# Side-chain replacements in a minibinder against an NTF2 family protein

The surface covered by the binder was a largely hydrophobic stretch of a nuclear transport factor 2 (NTF2) family protein from Limnobacter. It combined aromatic and aliphatic side chains from strands, loops and helices with scattered polar and charged groups. The binder, a 64-residue chain with three helices, met it mainly through the second and third.

Target sequence: MNNPNTAQDAGIRCEQLKAYFESLSRESVLNLGDFYASNVWFKDPFNEVNTLNEVRDIFLKMFDQVGEPRFVIGDMINQGDQLFMTWDFLFSIKGINKGKSMTCRGSSHLKFDANDKVVYHRDYWDTSEELYEKIPLVGGFMRWLKSRAA

Starting binder sequence: SDEDEKELLSMTDELVDLEEDPDASDEAIKEKADEIIDFVKNMNDMKYVFIFMAYFEEKYEENQ

Co-folded model of the target and the binder:
Amino acid sequence: MNNPNTAQDAGIRCEQLKAYFESLSRESVLNLGDFYASNVWFKDPFNEVNTLNEVRDIFLKMFDQVGEPRFVIGDMINQGDQLFMTWDFLFSIKGINKGKSMTCRGSSHLKFDANDKVVYHRDYWDTSEELYEKIPLVGGFMRWLKSRAA
Amino acid sequence: SDEDEKELLSMTDELVDLEEDPDASDEAIKEKADEIIDFVKNMNDMKYVFIFMAYFEEKYEENQ
């Protein structure tokens, strides 16, 4: 059972995390320990790690791999020591698509320890589903439209 | 690697060519899409997903 002010404290924690992730930069990744436990378990489709240093390295690699990476947090659903949030990840690739910003959608399940530090972080992002959504329906539909518009 | 990125871009070009071919079947398009998906999954690195998404959109917009 959380203390009587835990709901308000959880709300503040959520807003602080949202602000941190929405303003994330190569520099602010160095402050990840303000929000994450040193022994955090982190998993995404390509990584599974058990230390804060490894999580920091994953986020730094992201800044090396894409241009102007930015998160936009959507829904935040919290209960007790858990948070589920949806997000859009905005990015660009130098030299491709004129550097236009692209969007990848996902969600995160976070659990907090007794010190309000993230000790569990799992990103849900179905690589196959995202790629298939871009390819099959658009292609067939666009061919049909082009044949009708001529 | 740079070679792997080039291969991904080449596979994407082939997919776009199939989508623009009025004689191409939906099955041929799906087979090429499956090849790209398998390639990206085998690389096990998020950057290939991002590269594909950006390059495919560039090609799609060029054909609009």

All structures and effects described here were predicted by modelling, and none was checked by experiment. Each round altered the working design, the best found up to that point, and was judged against it. Target residues are identified as such, and all others belong to the binder.

## Round 1: A33I

A33, in helix 2, rested against target I135 and was replaced with isoleucine. The change was predicted to weaken binding greatly, and the starting design was retained. No reliable bound arrangement emerged, but a β-branched side chain may have been too bulky for the space that a methyl group had filled.

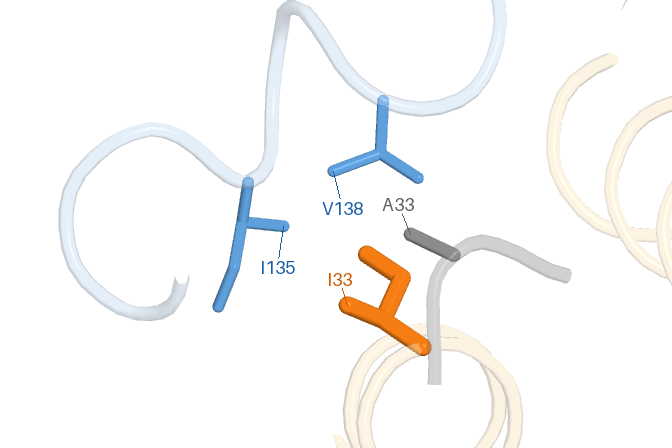
A33I is shown with target I135 and V138, with the old side chain in gray, the new one in orange and target residues in blue. In every panel, a dashed line is a polar contact in that particular model; only those that persist from model to model count as bonds in the text.

## Round 2: L15Y/K47R

L15 in helix 1 touched target I135, and K47 in helix 3 lay against target Q65. The calculation disfavored the pair, which was dropped. The complex could not be modelled with confidence. Tyrosine may have fitted an aliphatic contact poorly, although its effect could not be separated from that of the arginine.

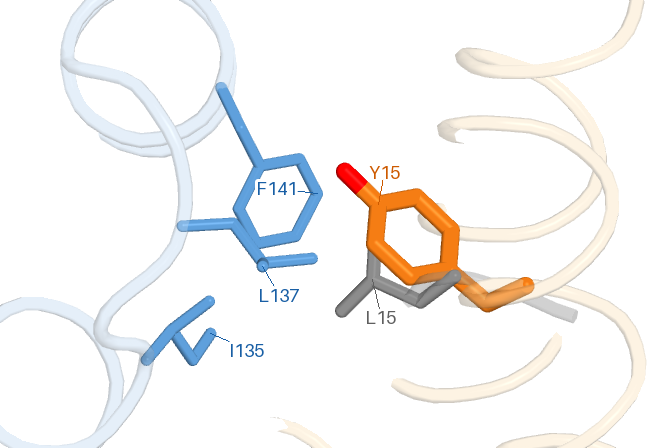
L15Y is shown with target I135, L137 and F141.

## Round 3: E58N/Y60V/Q64I

In helix 3, E58 hydrogen-bonded to the backbone of target N97 and Y60 contacted target V138, while the terminal Q64 had no lasting partner. With all three replaced, the modelled interaction got weaker, and none was kept. The binder's placement became uncertain. Loss of the charge at position 58 or of the large side chain at 60 could have been responsible.

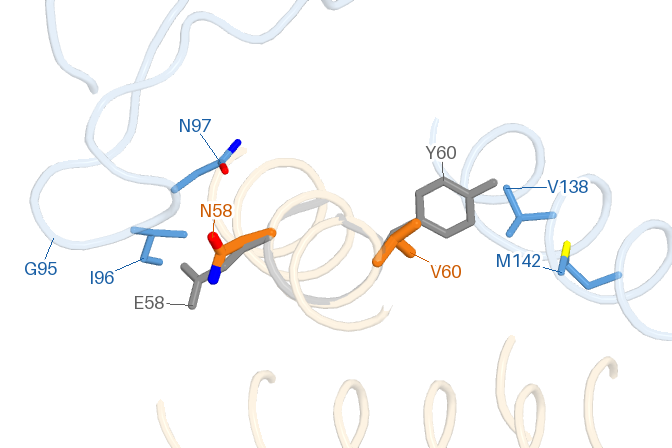
E58N and Y60V are shown with target G95, I96, N97, V138 and M142.

## Round 4: F50V/E58D

F50, in helix 3, sat among target V66, F89, F91 and W125, and E58 bonded to the target N97 backbone. Shortening both left predicted binding about the same, so the working design stood. V50 kept target V66 and F91 and reached I93, but lost F89 and W125. D58 preserved the hydrogen bond, suggesting that either acidic side chain could serve there.

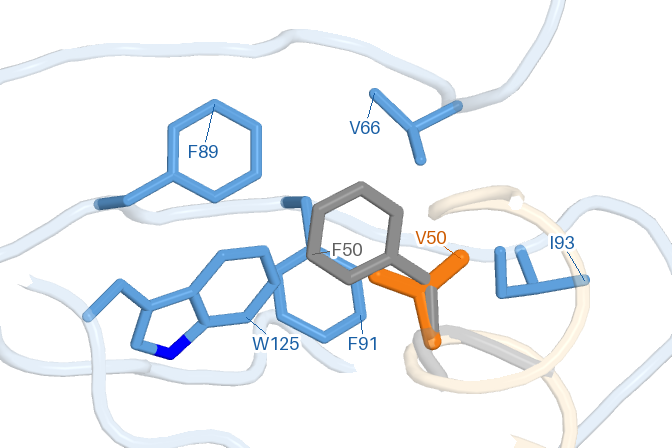
F50V is shown with target V66, F89, F91, I93 and W125.

## Round 5: E57D

E57, in helix 3, lay against target N97 and M102 and was shortened by one methylene group. This replacement was predicted to strengthen binding and entered the working design. D57 still touched target M102, but now hydrogen-bonded to N97 and formed a salt bridge with K100. The backbone of binder A54 also gained a hydrogen bond to target N97. The shorter side chain probably held its carboxylate at a better distance from these polar partners.

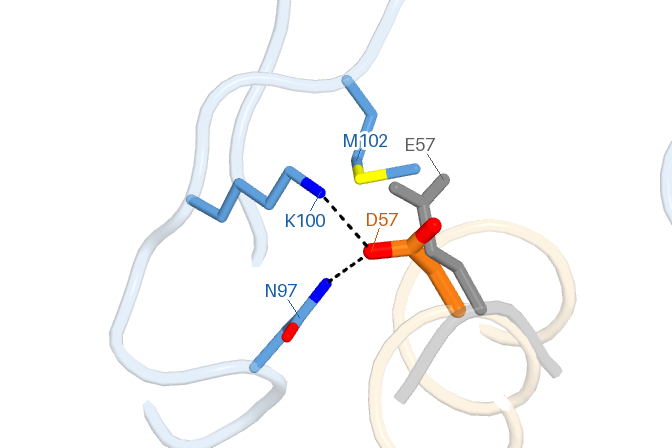
E57D is shown with target N97, K100 and M102.

## Round 6: D26P/I37V

Both positions lay in helix 2. D26, initially paired with target R143, by now only grazed target G140, and I37 contacted target L131. The computed effect was negligible, and the pair was not adopted. P26 found no stable partner, while V37 touched target S128, L131 and Y132. Valine was apparently large enough for this site.

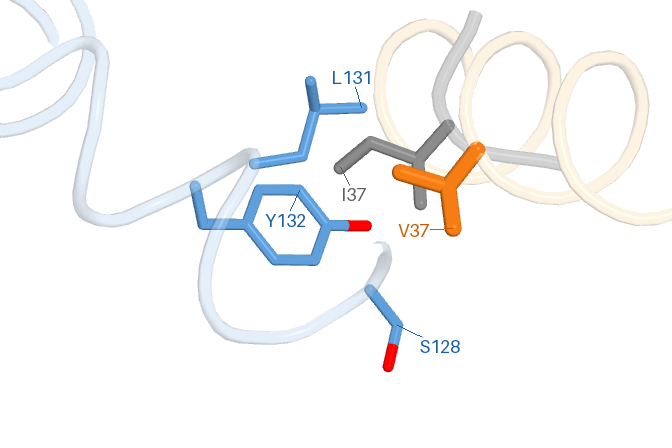
I37V is shown with target S128, L131 and Y132.

## Round 7: V49F/F52L

In helix 3, V49 lay against target F46 and W125, and F52 against target L131. The calculation neither favored nor disfavored the replacements, leaving the working design unchanged. F49 extended its reach to target C104, T127, E130 and L131, and L52 kept the L131 contact. However, binder M46 lost target W125 and the A54 backbone lost its bond to target N97, which may have offset the added packing.

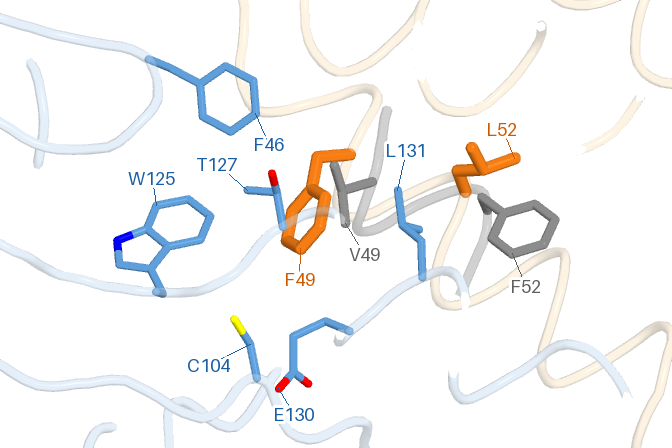
V49F and F52L are shown with target F46, C104, W125, T127, E130 and L131.

## Round 8: A28E

A28, in helix 2, made no persistent contact with the target and was replaced with glutamate. The modelled interaction was essentially unchanged, and alanine stayed. E28 also remained clear of the target, so its charge presumably had little to act on.

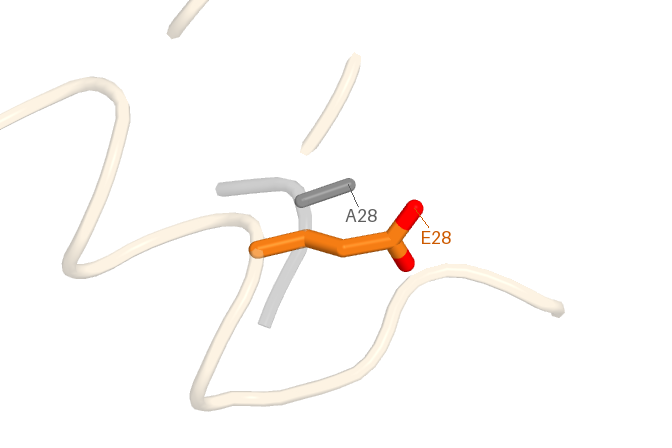
A28E is shown, with no target residue near enough to be drawn.

## Round 9: D26N/E58A

These replacements removed the charges of D26, which brushed target G140, and E58, which bonded to the target N97 backbone. They were computed to be strongly unfavorable and were discarded. No dependable complex was obtained. E58A was the likelier cause, since alanine cannot form the side-chain hydrogen bond and D26 had already been replaced without evident cost, but neither change was tested alone.

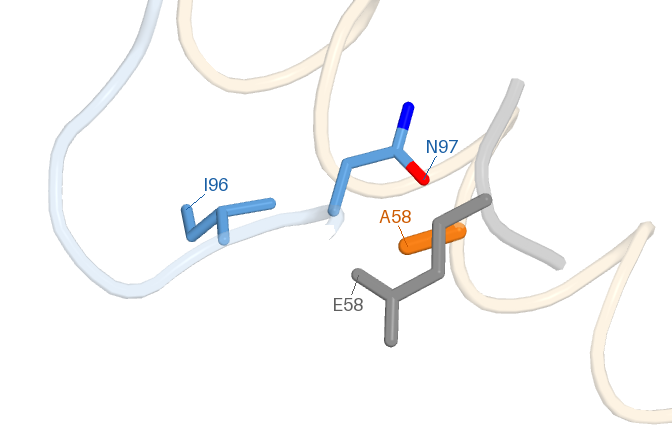
E58A is shown with target I96 and N97.

## Round 10: E19I/D26P

E19 in helix 1 made only glancing contact with target I135 and P136, as did D26 with target G140. The calculation favored this pair, and both replacements were carried forward. I19 settled against target P136, and its backbone hydrogen-bonded to target R143. P26 met target F141 and W144, while the backbone of binder P22 bonded to target S147.

Nonpolar side chains probably suited this hydrophobic patch better than carboxylates, which are costly to bury. P26 had found no partner in round 6, so its packing here may have depended on I19.

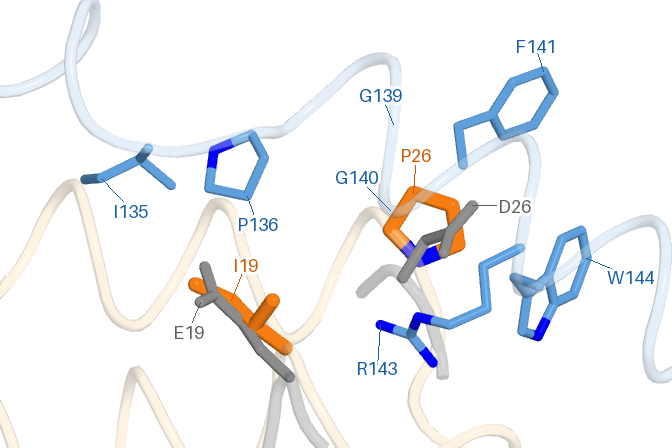
E19I and D26P are shown with target I135, P136, G139, G140, F141, R143 and W144.

## Round 11: E31K/I37V

In helix 2, E31 had no regular target partner, whereas I37 contacted target S128, L131 and Y132. Predicted binding hardly moved, and neither replacement was retained. K31 stayed out of the interface and V37 kept the same neighbors, so both the charge reversal and the lost methyl group seemed to matter little.

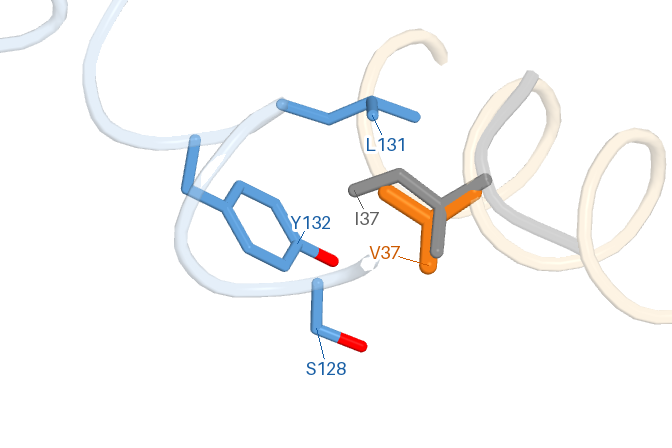
I37V is shown with target S128, L131 and Y132.

## Round 12: E20F/I37V/F52M

E20, in helix 1, lay outside the interface. I37 touched target S128, L131 and Y132, and F52 touched target L131 and I135. The modelled interaction got stronger, and all three replacements joined the working design.

F20 only skimmed target R143, V37 kept its neighbors, and M52 retained target L131 but not I135. Binder L15 shifted from target I135 to L131, I36 also reached L131, and I19 gained I135, although K41 lost its hydrogen bond to target S128. Flexible methionine may have let the helices close around target L131. No replacement could be credited individually, though I37V had brought no gain in earlier combinations.

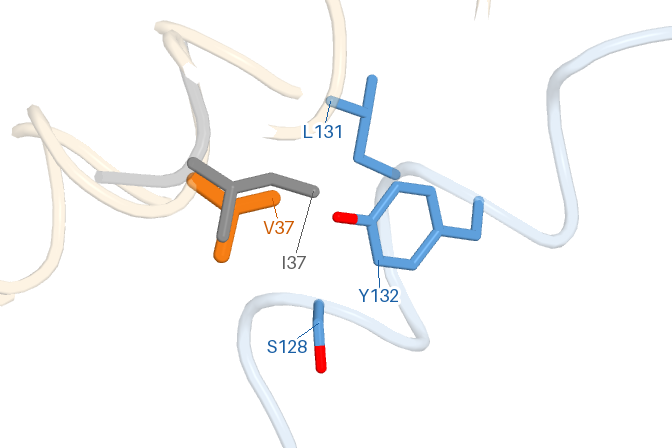
I37V is shown beside target S128, L131 and Y132.

## Round 13: D23E

D23, in the loop preceding helix 2, was in marginal contact with target R148. Lengthening it to glutamate made no appreciable computed difference, and aspartate was kept. E23 had no consistent partner, suggesting that this peripheral contact contributed little.

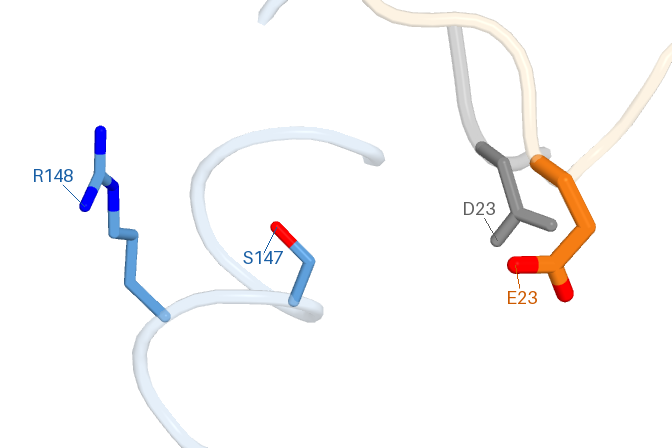
D23E is shown with target S147 and R148.

## Round 14: Y60M

Y60, which now rested on target P136, was replaced with methionine. The change was computed to be roughly neutral and was not carried forward. M60 made the same contact, so a long nonpolar side chain could apparently stand in for the aromatic ring.

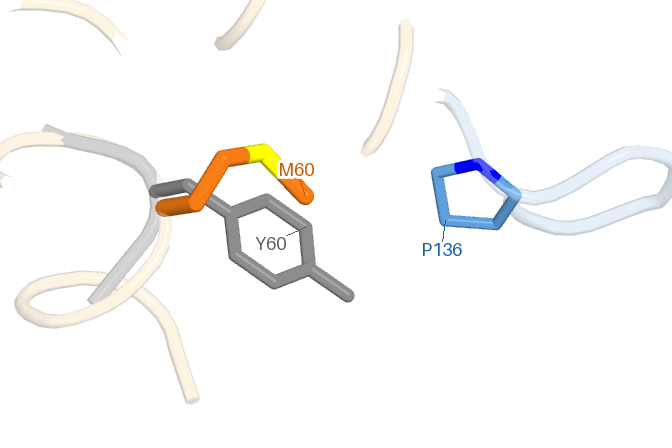
Y60M is shown with target P136.

## Round 15: S25W/D57H

The loop residue S25 lightly touched target W144, while D57 engaged target N97, K100 and M102. Together the replacements were predicted to weaken binding, and they were rejected. W25 made no sustained contact. H57 kept target M102 but lost both the hydrogen bond and the salt bridge. That loss was a plausible cause, given round 5, although the tryptophan may have contributed.

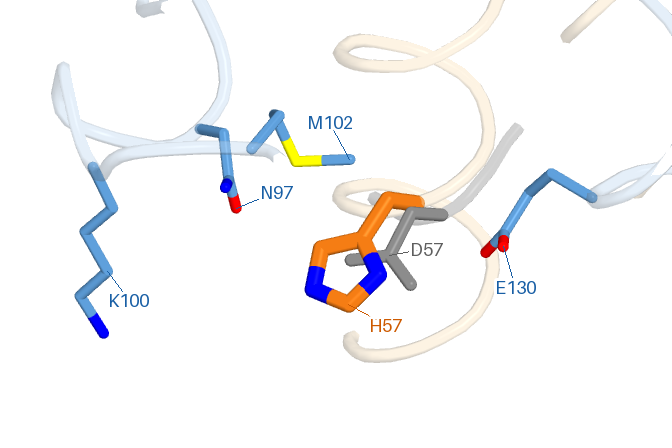
D57H is shown with target N97, K100, M102 and E130.

## Round 16: A33L

A33, by this stage lying against target Y132, was enlarged to leucine. The calculation disfavored the replacement, so alanine remained. L33 kept target Y132 and reached V138, but binder L15 and I36 lost target L131, and V37 lost target Y132. The extra bulk probably pushed these neighbors away, consistent with the result for isoleucine in round 1.

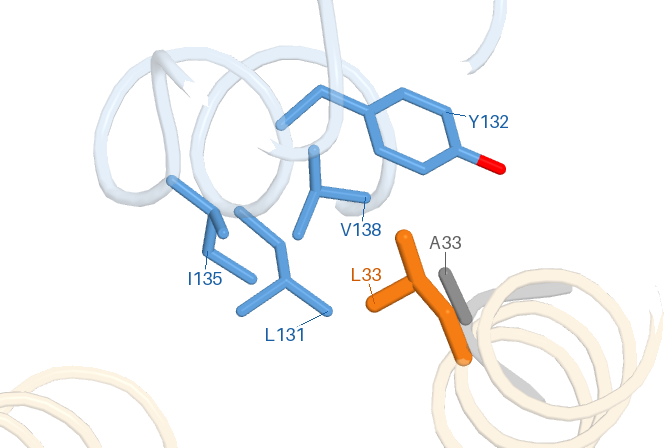
A33L is shown with target L131, Y132, I135 and V138.

## Round 17: S25T/A54M

S25 grazed target W144. A54, in helix 3, nestled against target I93 and I96, with its backbone bonded to target N97. The modelled interaction became much weaker, and the working design was left as it was. T25 lay against target W144, and M54 touched target F91, S92, I93, I96 and M102, but the backbone bond was absent. Methionine may have wedged the helix away from this loop despite its wider contacts, though the two replacements were not tested separately.

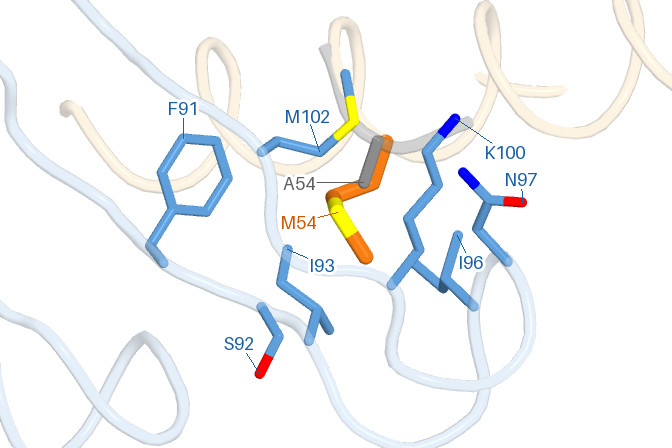
A54M is shown with target F91, S92, I93, I96, N97, K100 and M102.

## Final design: E19I/E20F/D26P/I37V/F52M/E57D

The best design was that of round 12, which also carried the replacements from rounds 5 and 10. Its interface was modelled with confidence, and it was predicted to bind far better than the starting design.

Final binder sequence: SDEDEKELLSMTDELVDLIFDPDASPEAIKEKADEIVDFVKNMNDMKYVFIMMAYFDEKYEENQ

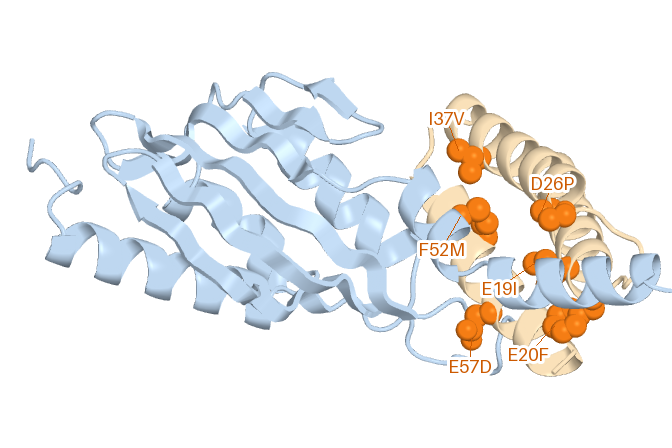
The final complex is shown with the target in pale blue, the binder in pale orange and the side chains that differ from the start as orange spheres.

## What the predictions favored on this target

Hydrophobic side chains carried most of the modelled interface. In helix 3, M46, V49, F50, I51 and M53 covered the region formed by target F46, F89, F91, I93 and W125. L15, I36, V37, M52 and F56 surrounded target L131, while I19 met target I135 and P26 met target F141 and W144. Side-chain size appeared flexible at positions 37, 49, 50, 52 and 60, mostly on the evidence of combined replacements.

Among polar contacts, the predictions most clearly favored aspartate at position 57, facing target N97 and K100. They were also consistent with keeping an acidic residue at 58 for the target N97 backbone. D34 bonded to target Y132, and D45 to target K61 and Q65, but neither was varied.

The calculations argued against enlarging A33 and, less directly, against enlarging A54 or removing the carboxylates at 57 and 58. Changes at the peripheral positions 23, 28 and 31 offered no computed benefit. Overall, the predictions favored small residues where the helices approached the target closely, nonpolar ones over its hydrophobic patches, and acidic ones beside its N97 loop.